The site presented by this phenylacetic acid degradation protein posed a mixed chemical problem. Its strands set hydrophobic side chains among charged ones and adjoined a loop of small residues, so a nanobody had to cover nonpolar surface while accommodating both kinds of charge. All structures and binding effects here were model predictions, and experiments might show otherwise.

Target sequence: MTSTHPASPSAPDAISYFGIEVPFMQHIGLRPLRMDNDSCHTLLAMRPDLVNSRGDIHGGTLMSAFDFTLSGAARAHDPQRLGVITVDMTTHFYEPARTDLTVIGRCTRRGKSLAFCEGEIVDAAGTVVAVARAVFKLVARQPA

Starting nanobody: EVQLVESGGGLVQAGGSLRLSCVASGISIERALLAWYRQPPGNERDWVATILGKWKDYADSVKGRFTVSRDNAKNTLYLQMNSLEPEDTATYYCWDERRDIWGQGTLVTVSS

Structure prediction before any mutation:
Amino acid sequence: MTSTHPASPSAPDAISYFGIEVPFMQHIGLRPLRMDNDSCHTLLAMRPDLVNSRGDIHGGTLMSAFDFTLSGAARAHDPQRLGVITVDMTTHFYEPARTDLTVIGRCTRRGKSLAFCEGEIVDAAGTVVAVARAVFKLVARQPA
Amino acid sequence: EVQLVESGGGLVQAGGSLRLSCVASGISIERALLAWYRQPPGNERDWVATILGKWKDYADSVKGRFTVSRDNAKNTLYLQMNSLEPEDTATYYCWDERRDIWGQGTLVTVSS
């Protein structure tokens, strides 16, 4: 078993998030599943430390998973060269989130420097628990 | 061992219909995140449809023509393809996204 102590500035054995290191996504336990030209999917495993006082996964955690996943969809056509800056995101929460969650992001339109994305979070039974729309600015990817 | 085996491919004329099957063993498909992909000759694999529980999603190019479904008793994923067009010609694969396990594929050829 390899050592897990972090190296400065990154943790050892850090999960690759489609070619980048994202410590906050690793902290919340988000798992990358796929990134295609206009699409990005991730998995958020249910853990007790992610819940609010009602036992539901905290809305802020869901918004963080959306931000990563939709931004992934925005740059999915050229992930080695592109990064993103979130311009805005609107999230509507429909149902309690109490299971492992699949986070679905799709880029629906790209302009010259902006990408328009939408997403949904689906629980283990297939219920849509939240939806989002976001706008990202496409920028040159900075070296780690 | 987890295995996915596709079947039901073949030659069909444009405008026709075909149903593909993907039989799973070693897992239950009831709560699996499953997808259909296709690979046109000489091209990369393209996403077609995804199913998780009662949730379904489709690529724009197939919406209204293709339907993904499953039969939990048979542990089988289906893709019903209607109004087929020549650009639907491809090898079709099923995929367990969370486990990253692919089937071997089944060829669909749509002639004009």
């Amino acid at each position: 078993m390899t050592s897990t102590h972090p190296a400065s500035p990154s943790a050892p054995d850090a999960i690759s998030y489609f070619g980048i290191e994202v410590p906050f996504m690793q902290h919340i336990g988000l798992r990358p599943l796929r990134m295609d030209n206009d699409s990005c999917h991730t998995l958020l495993a249910m853990r007790p430390d992610l819940v609010n006082s009602r036992g539901d996964i905290h809305g802020g955690t869901l918004m963080s998973a959306f931000d990563f996943t939709l931004s992934g969809a925005a740059r999915a056509h050229d992930p080695q060269r592109l990064g993103v800056i979130t311009v805005d995101m609107t999230t509507h929460f429909y149902e309690p989130a109490r299971t492992d969650l699949t986070v679905i992001g799709r880029c629906t339109r790209r302009g010259k420097s902006l990408a328009f994305c939408e997403g949904e979070i689906v629980d283990a039974a297939g219920t849509v628990v939240a939806v989002a729309r976001a706008v990202f600015k496409l920028v040159a990817r900075q070296p780690a | 061992e987890v295995q996915l085996v596709e079947s039901g491919g073949g030659l069909v004329q444009a405008g026709g219909s075909l149903r593909l099957s993907c039989v799973a063993s070693g897992i239950s498909i009831e709560r699996a995140l499953l997808a259909w992909y296709r690979q046109p000759p000489g091209n990369e694999r393209d996403w077609v449809a995804t199913i998780l529980g009662k949730w379904k999603d489709y690529a724009d190019s197939v919406k209204g023509r293709f339907t993904v479904s499953r039969d939990n008793a048979k542990n089988t994923l289906y893709l019903q393809m209607n109004s087929l067009e020549p650009e639907d010609t491809a090898t079709y694969y099923c995929w367990d996204e969370r486990r990253d396990i692919w089937g071997q594929g089944t060829l669909v050829t749509v002639s004009s």

Numbering ran sequentially along each chain, without an antibody scheme. In the starting model, the binder's CDR2 lay against target I104, E120, V122 and the A125–T127 loop, while CDR3 met target R31, L33, R34, H41, L43 and T102. Every edit was made to the binder, in the running best.

## Mutant 1: position 53

If G was changed to E at position 53, binding was predicted to be much poorer. This CDR2 glycine had grazed target A125 and G126, and the mutant could not be placed reliably. The turn may have needed glycine's small size or backbone freedom.

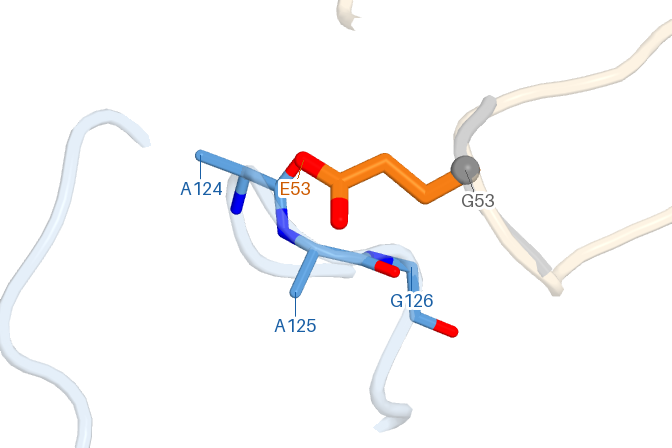
G to E at position 53, overlaid on the earlier pose near target A124–G126, with the old side chain gray, the new orange and target residues blue. The close-ups each come from a single predicted structure, whose polar contacts are dashed; only those that persist from model to model count as bonds in the text.

## Mutant 2: positions 50 and 53

When T to W at position 50 and G to D at position 53 were introduced, predicted binding declined sharply. Binder T50, in CDR2, had only brushed target R34. No dependable pose emerged, and either enlargement could have caused crowding.

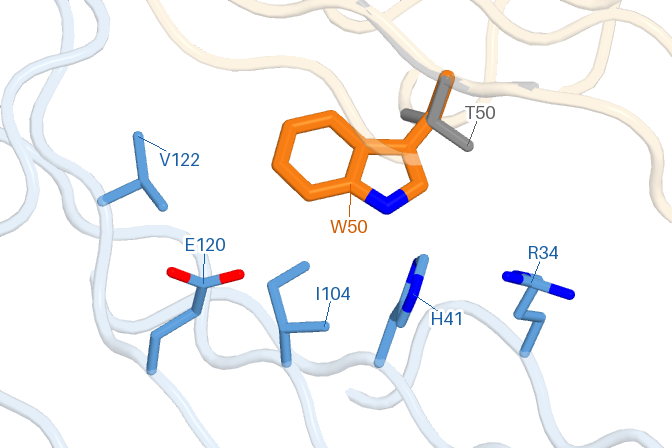
T to W at position 50, overlaid on the earlier pose near target R34, H41 and I104.

## Mutant 3: position 57

Following D to R at position 57, the nanobody was predicted to bind far more strongly, and this became the running best. The CDR2 aspartate had made no lasting contact, whereas arginine formed a salt bridge with target E120. Its length and positive charge probably suited that acid. Binder R31 also came to rest against target A124.

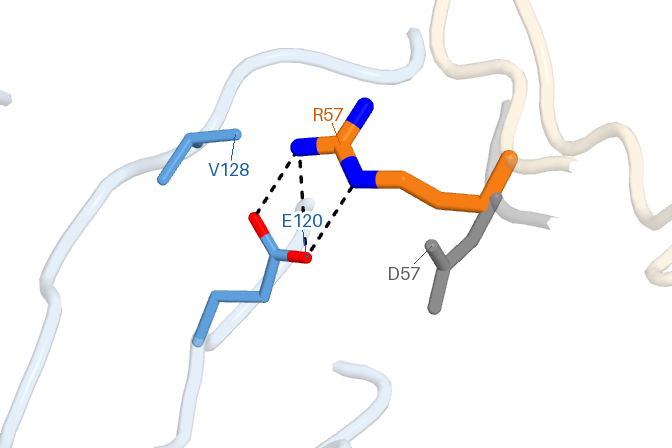
D to R at position 57, with target E120 and V128.

## Mutant 4: positions 33 and 53

The predicted effect of L to G at position 33 with G to R at position 53 was a large reduction in binding. Binder L33, in CDR1, had lightly touched target L33 and T102. The mutant's placement was uncertain, and the loss of leucine could not be separated from that of glycine.

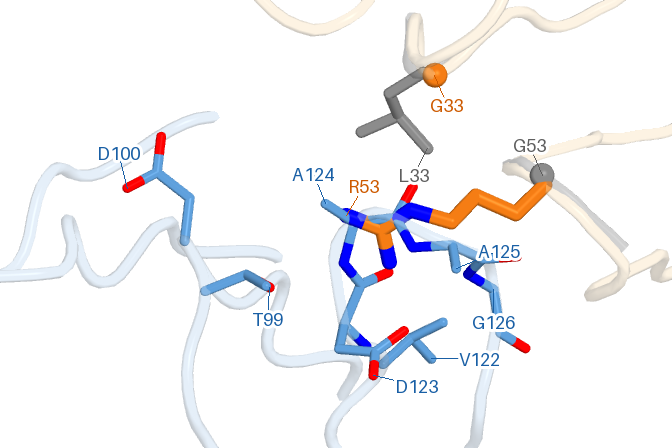
L to G at position 33 and G to R at position 53, overlaid on the earlier pose near target V122–G126.

## Mutant 5: positions 33 and 52

The computed affinity conferred by L to P at position 33 and L to D at position 52 trailed far behind that of the running best. Binder L52, in CDR2, had packed against target V122. No convincing pose remained; a charge beside valine or a proline-constrained backbone might have been responsible.

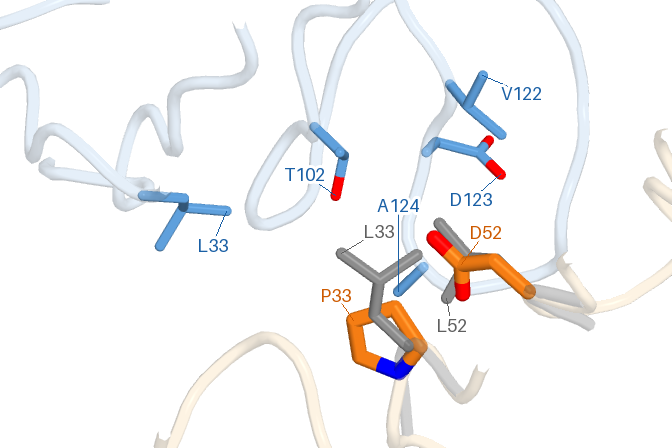
L to P at position 33 and L to D at position 52, overlaid on the earlier pose near target L33, T102 and V122.

## Mutant 6: positions 31 and 52

With R to M at position 31 and L to T at position 52, binding was expected to be much poorer. Methionine preserved the CDR1 contact with target A124, but threonine only skimmed target V122, A124 and G126. Binder L33 gained packing against target T102, while binder E97 lost packing against target R34. Thinner hydrophobic cover was a plausible cause, though neither edit was isolated.

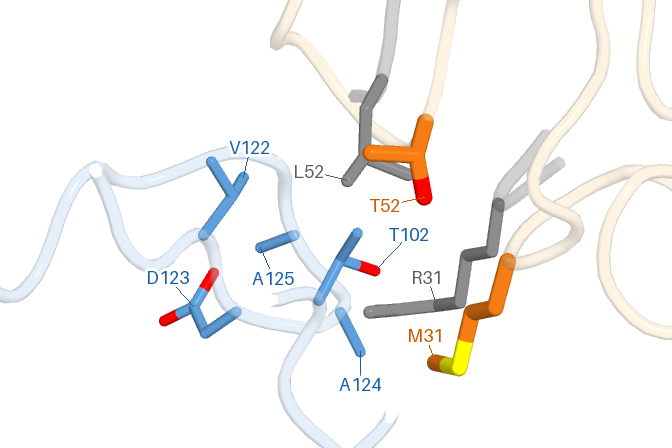
R to M at position 31 and L to T at position 52, with target T102, V122 and A124.

## Mutant 7: position 52

When L to K at position 52 was introduced, predicted binding fell steeply. Packing against target V122 gave way to an unresolved pose, suggesting that a flexible, charged chain could not replace leucine's compact hydrocarbon.

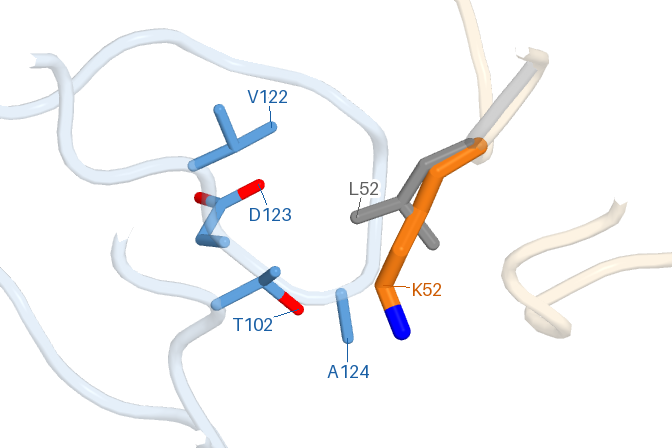
L to K at position 52, overlaid on the earlier pose near target T102 and V122.

## Mutant 8: positions 31 and 52

Following R to H at position 31 and L to F at position 52, modelled binding was far weaker. The contacts with target A124 and V122 could no longer be assigned. Phenylalanine was hydrophobic but possibly too bulky, although histidine may have contributed.

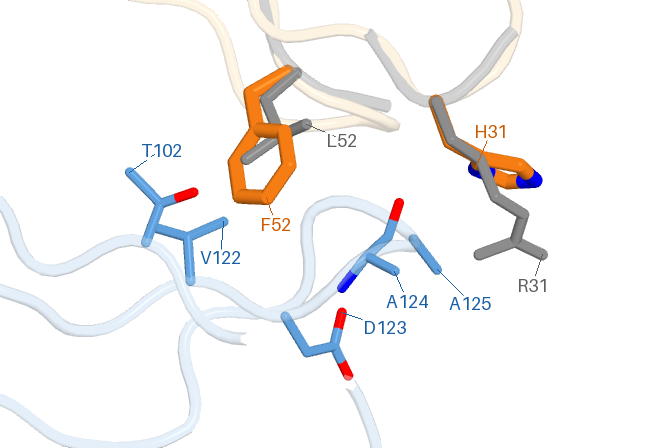
R to H at position 31 and L to F at position 52, overlaid on the earlier pose near target V122 and A124.

## Mutant 9: positions 53 and 54

The computed effect of G to R at position 53 with K to N at position 54 was a large reduction in binding. Binder K54, in CDR2, had formed a backbone-to-backbone hydrogen bond with target A125, packed against G126 and T127, and hydrogen-bonded to T127. Asparagine kept none of this, and binder R31 left target A124. New packing of binder R53 on target A125, and binder Y37 on target R34, apparently did not compensate.

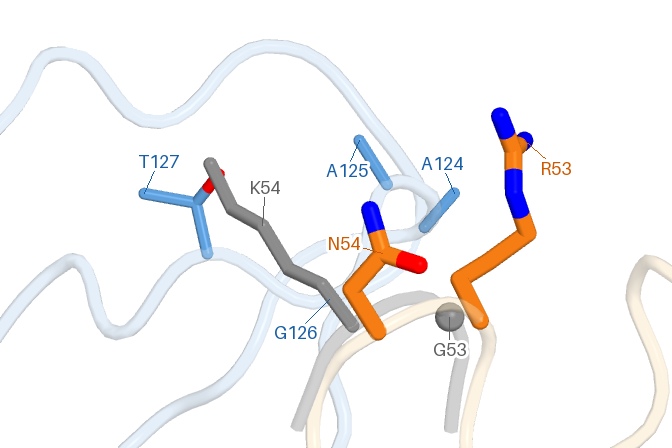
G to R at position 53 and K to N at position 54, with target A124–T127.

## Mutant 10: position 57

The predicted affinity conferred by R to P at position 57 trailed that of the running best. Proline made no persistent contact, and the loss of the salt bridge to target E120 was the likely cost.

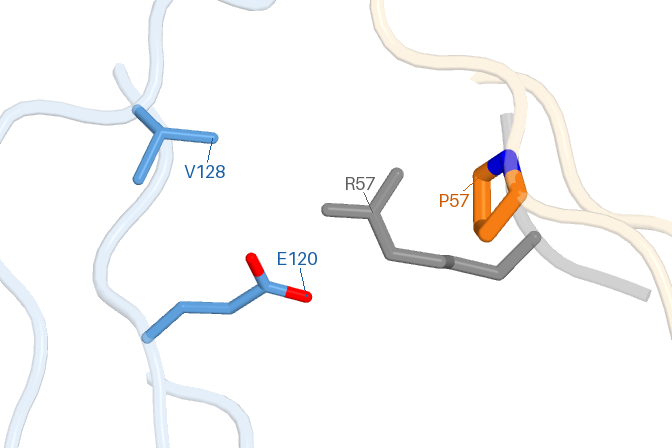
R to P at position 57, with target E120 and V128.

## Mutant 11: positions 52 and 57

If L to M at position 52 accompanied R to H at position 57, binding was expected to be much poorer. No reliable pose was found. Methionine might have fitted target V122 less snugly, and histidine, short and mostly neutral, was ill suited to bridging target E120.

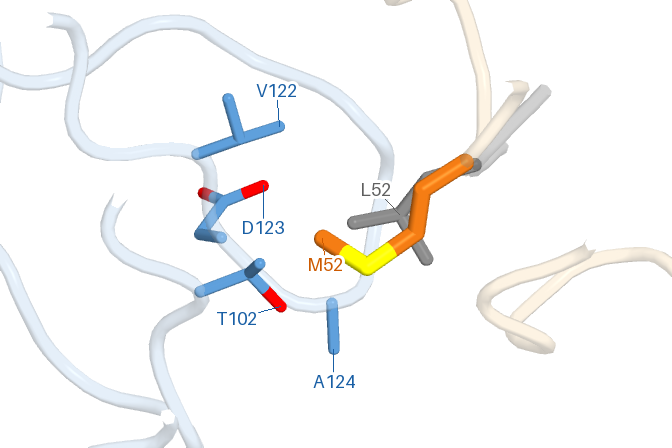
L to M at position 52, with target T102 and V122–A124.

## Mutant 12: positions 54 and 98

When K to Q at position 54 and R to S at position 98 were introduced, predicted binding dropped sharply. Binder R98, in CDR3, had packed against target L33 and L43 and hydrogen-bonded to T102 and, through a backbone contact, target R31. The mutant's pose was uncertain. Serine offered little packing surface, but the lysine's removal could also have mattered.

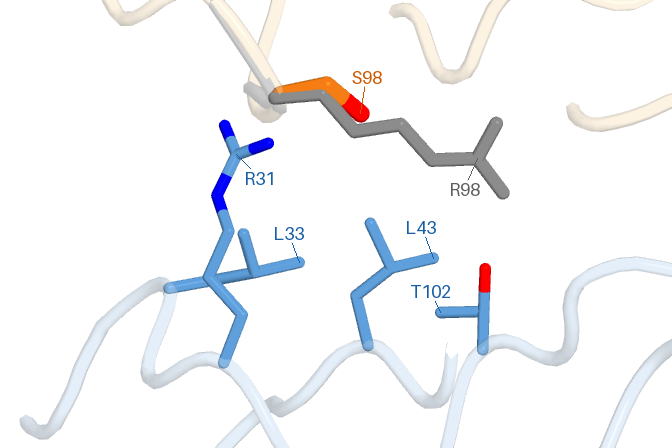
R to S at position 98, overlaid on the earlier pose near target R31, L33, L43 and T102.

## Mutant 13: positions 97 and 98

Following E to D at position 97 and R to K at position 98, modelled binding was far weaker. Binder E97, in CDR3, had packed against target L33, R34 and H41, forming a salt bridge with R34 and a hydrogen bond with H41. Both charges survived but no trustworthy pose did, suggesting that reach and shape mattered.

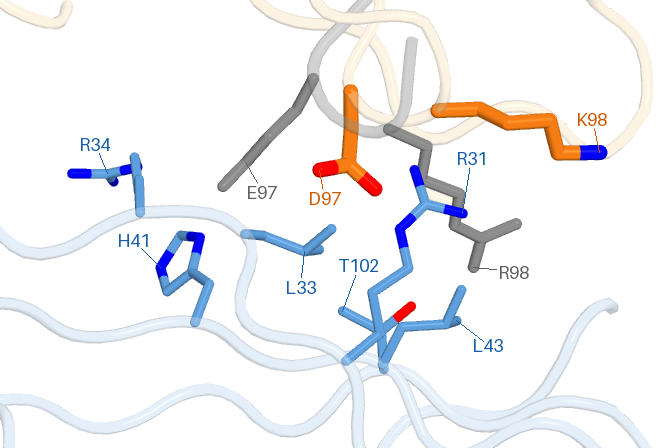
E to D at position 97 and R to K at position 98, overlaid on the earlier pose near target R34, H41 and L43.

## Mutant 14: position 33

The predicted effect of L to V at position 33 was a large reduction in binding. Valine still grazed target T102 but no longer reached target L33. So small a change in contacts did not explain the loss.

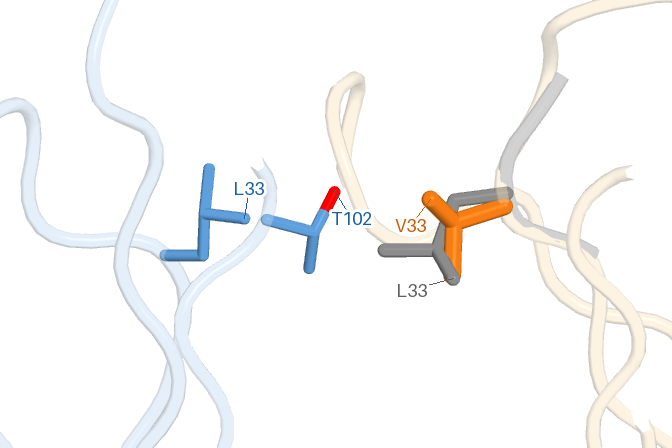
L to V at position 33, with target L33 and T102.

## Mutant 15: position 55

The computed affinity conferred by W to V at position 55 fell far below that of the running best. This CDR2 tryptophan had covered target I104, E120, V122 and G126 and hydrogen-bonded to E120. Valine left the pose undetermined, presumably because it lacked both the broad ring and the hydrogen-bond donor.

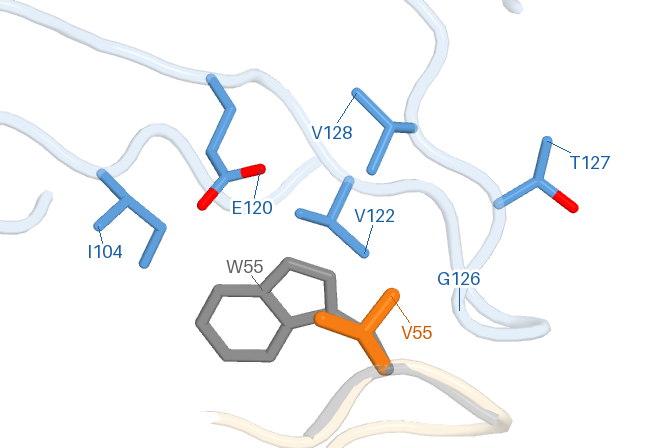
W to V at position 55, overlaid on the earlier pose near target I104, E120, V122 and G126.

## Mutant 16: positions 31 and 98

With R to P at position 31 and R to Y at position 98, binding was predicted to be better, and both edits entered the running best. Proline only brushed target A124, while tyrosine kept the hydrogen bonds to target R31 and T102 and the packing against target L33 and L43. A ring may have suited those leucines, or proline may have stiffened CDR1; the contacts did not settle which.

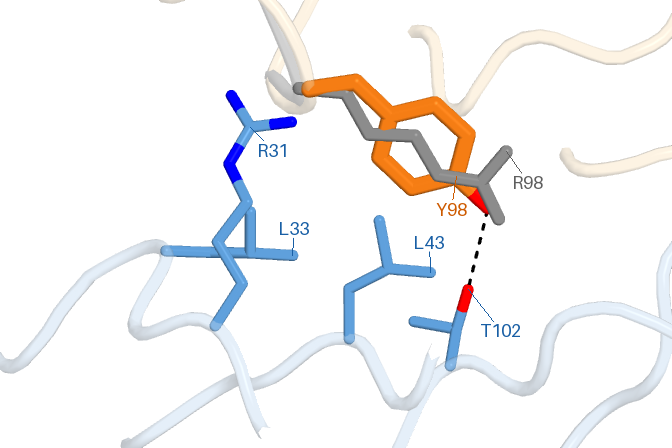
R to Y at position 98, with target R31, L33, L43 and T102.

## Mutant 17: positions 33 and 57

When L to I at position 33 and R to H at position 57 were introduced, predicted binding declined steeply, leaving no credible pose. Histidine probably could not sustain the bridge to target E120, and isoleucine shared the branching of the valine tried earlier, so either might have contributed.

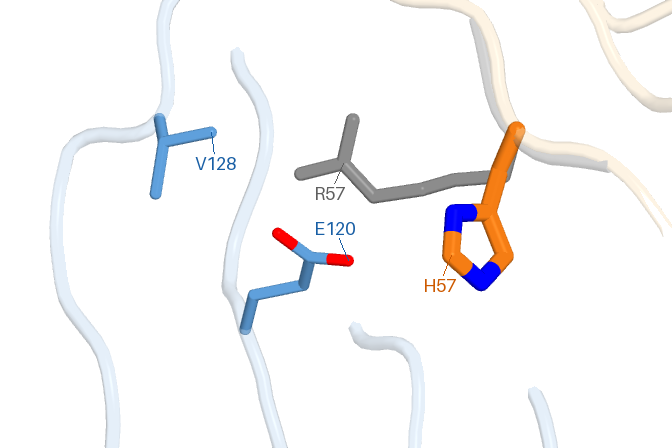
R to H at position 57, overlaid on the earlier pose near target E120 and V128.

## What the target favored

The best design was mutant 16, carrying D to R at position 57, R to P at position 31 and R to Y at position 98. It was predicted to bind far better than the starting nanobody, with moderate confidence in its interface.

Final nanobody: EVQLVESGGGLVQAGGSLRLSCVASGISIEPALLAWYRQPPGNERDWVATILGKWKRYADSVKGRFTVSRDNAKNTLYLQMNSLEPEDTATYYCWDEYRDIWGQGTLVTVSS

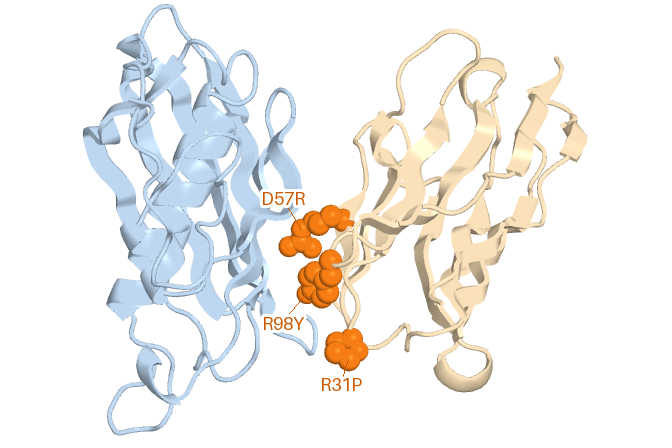
The final complex, with the target pale blue, the binder pale orange and side chains differing from the start as orange spheres.

In the binder's CDR2, the predictions favored leucine at 52 against target V122, lysine at 54 along the target's A125–T127 loop, a broad, hydrogen-bonding tryptophan at 55, and a long cation at 57 for target E120. In CDR3, they favored glutamate at 97 for target R34 and H41, and a large side chain at 98 able to pack against the target's leucines and hydrogen-bond to T102. Binder Y37 and W95 also engaged target R34, but were never varied.

The predictions argued against charge at binder position 52, shrinking W55, and replacing G53 or L33 despite their slight contacts. Preserving charge or hydrophobicity alone was generally not enough, although much of that evidence came from paired edits.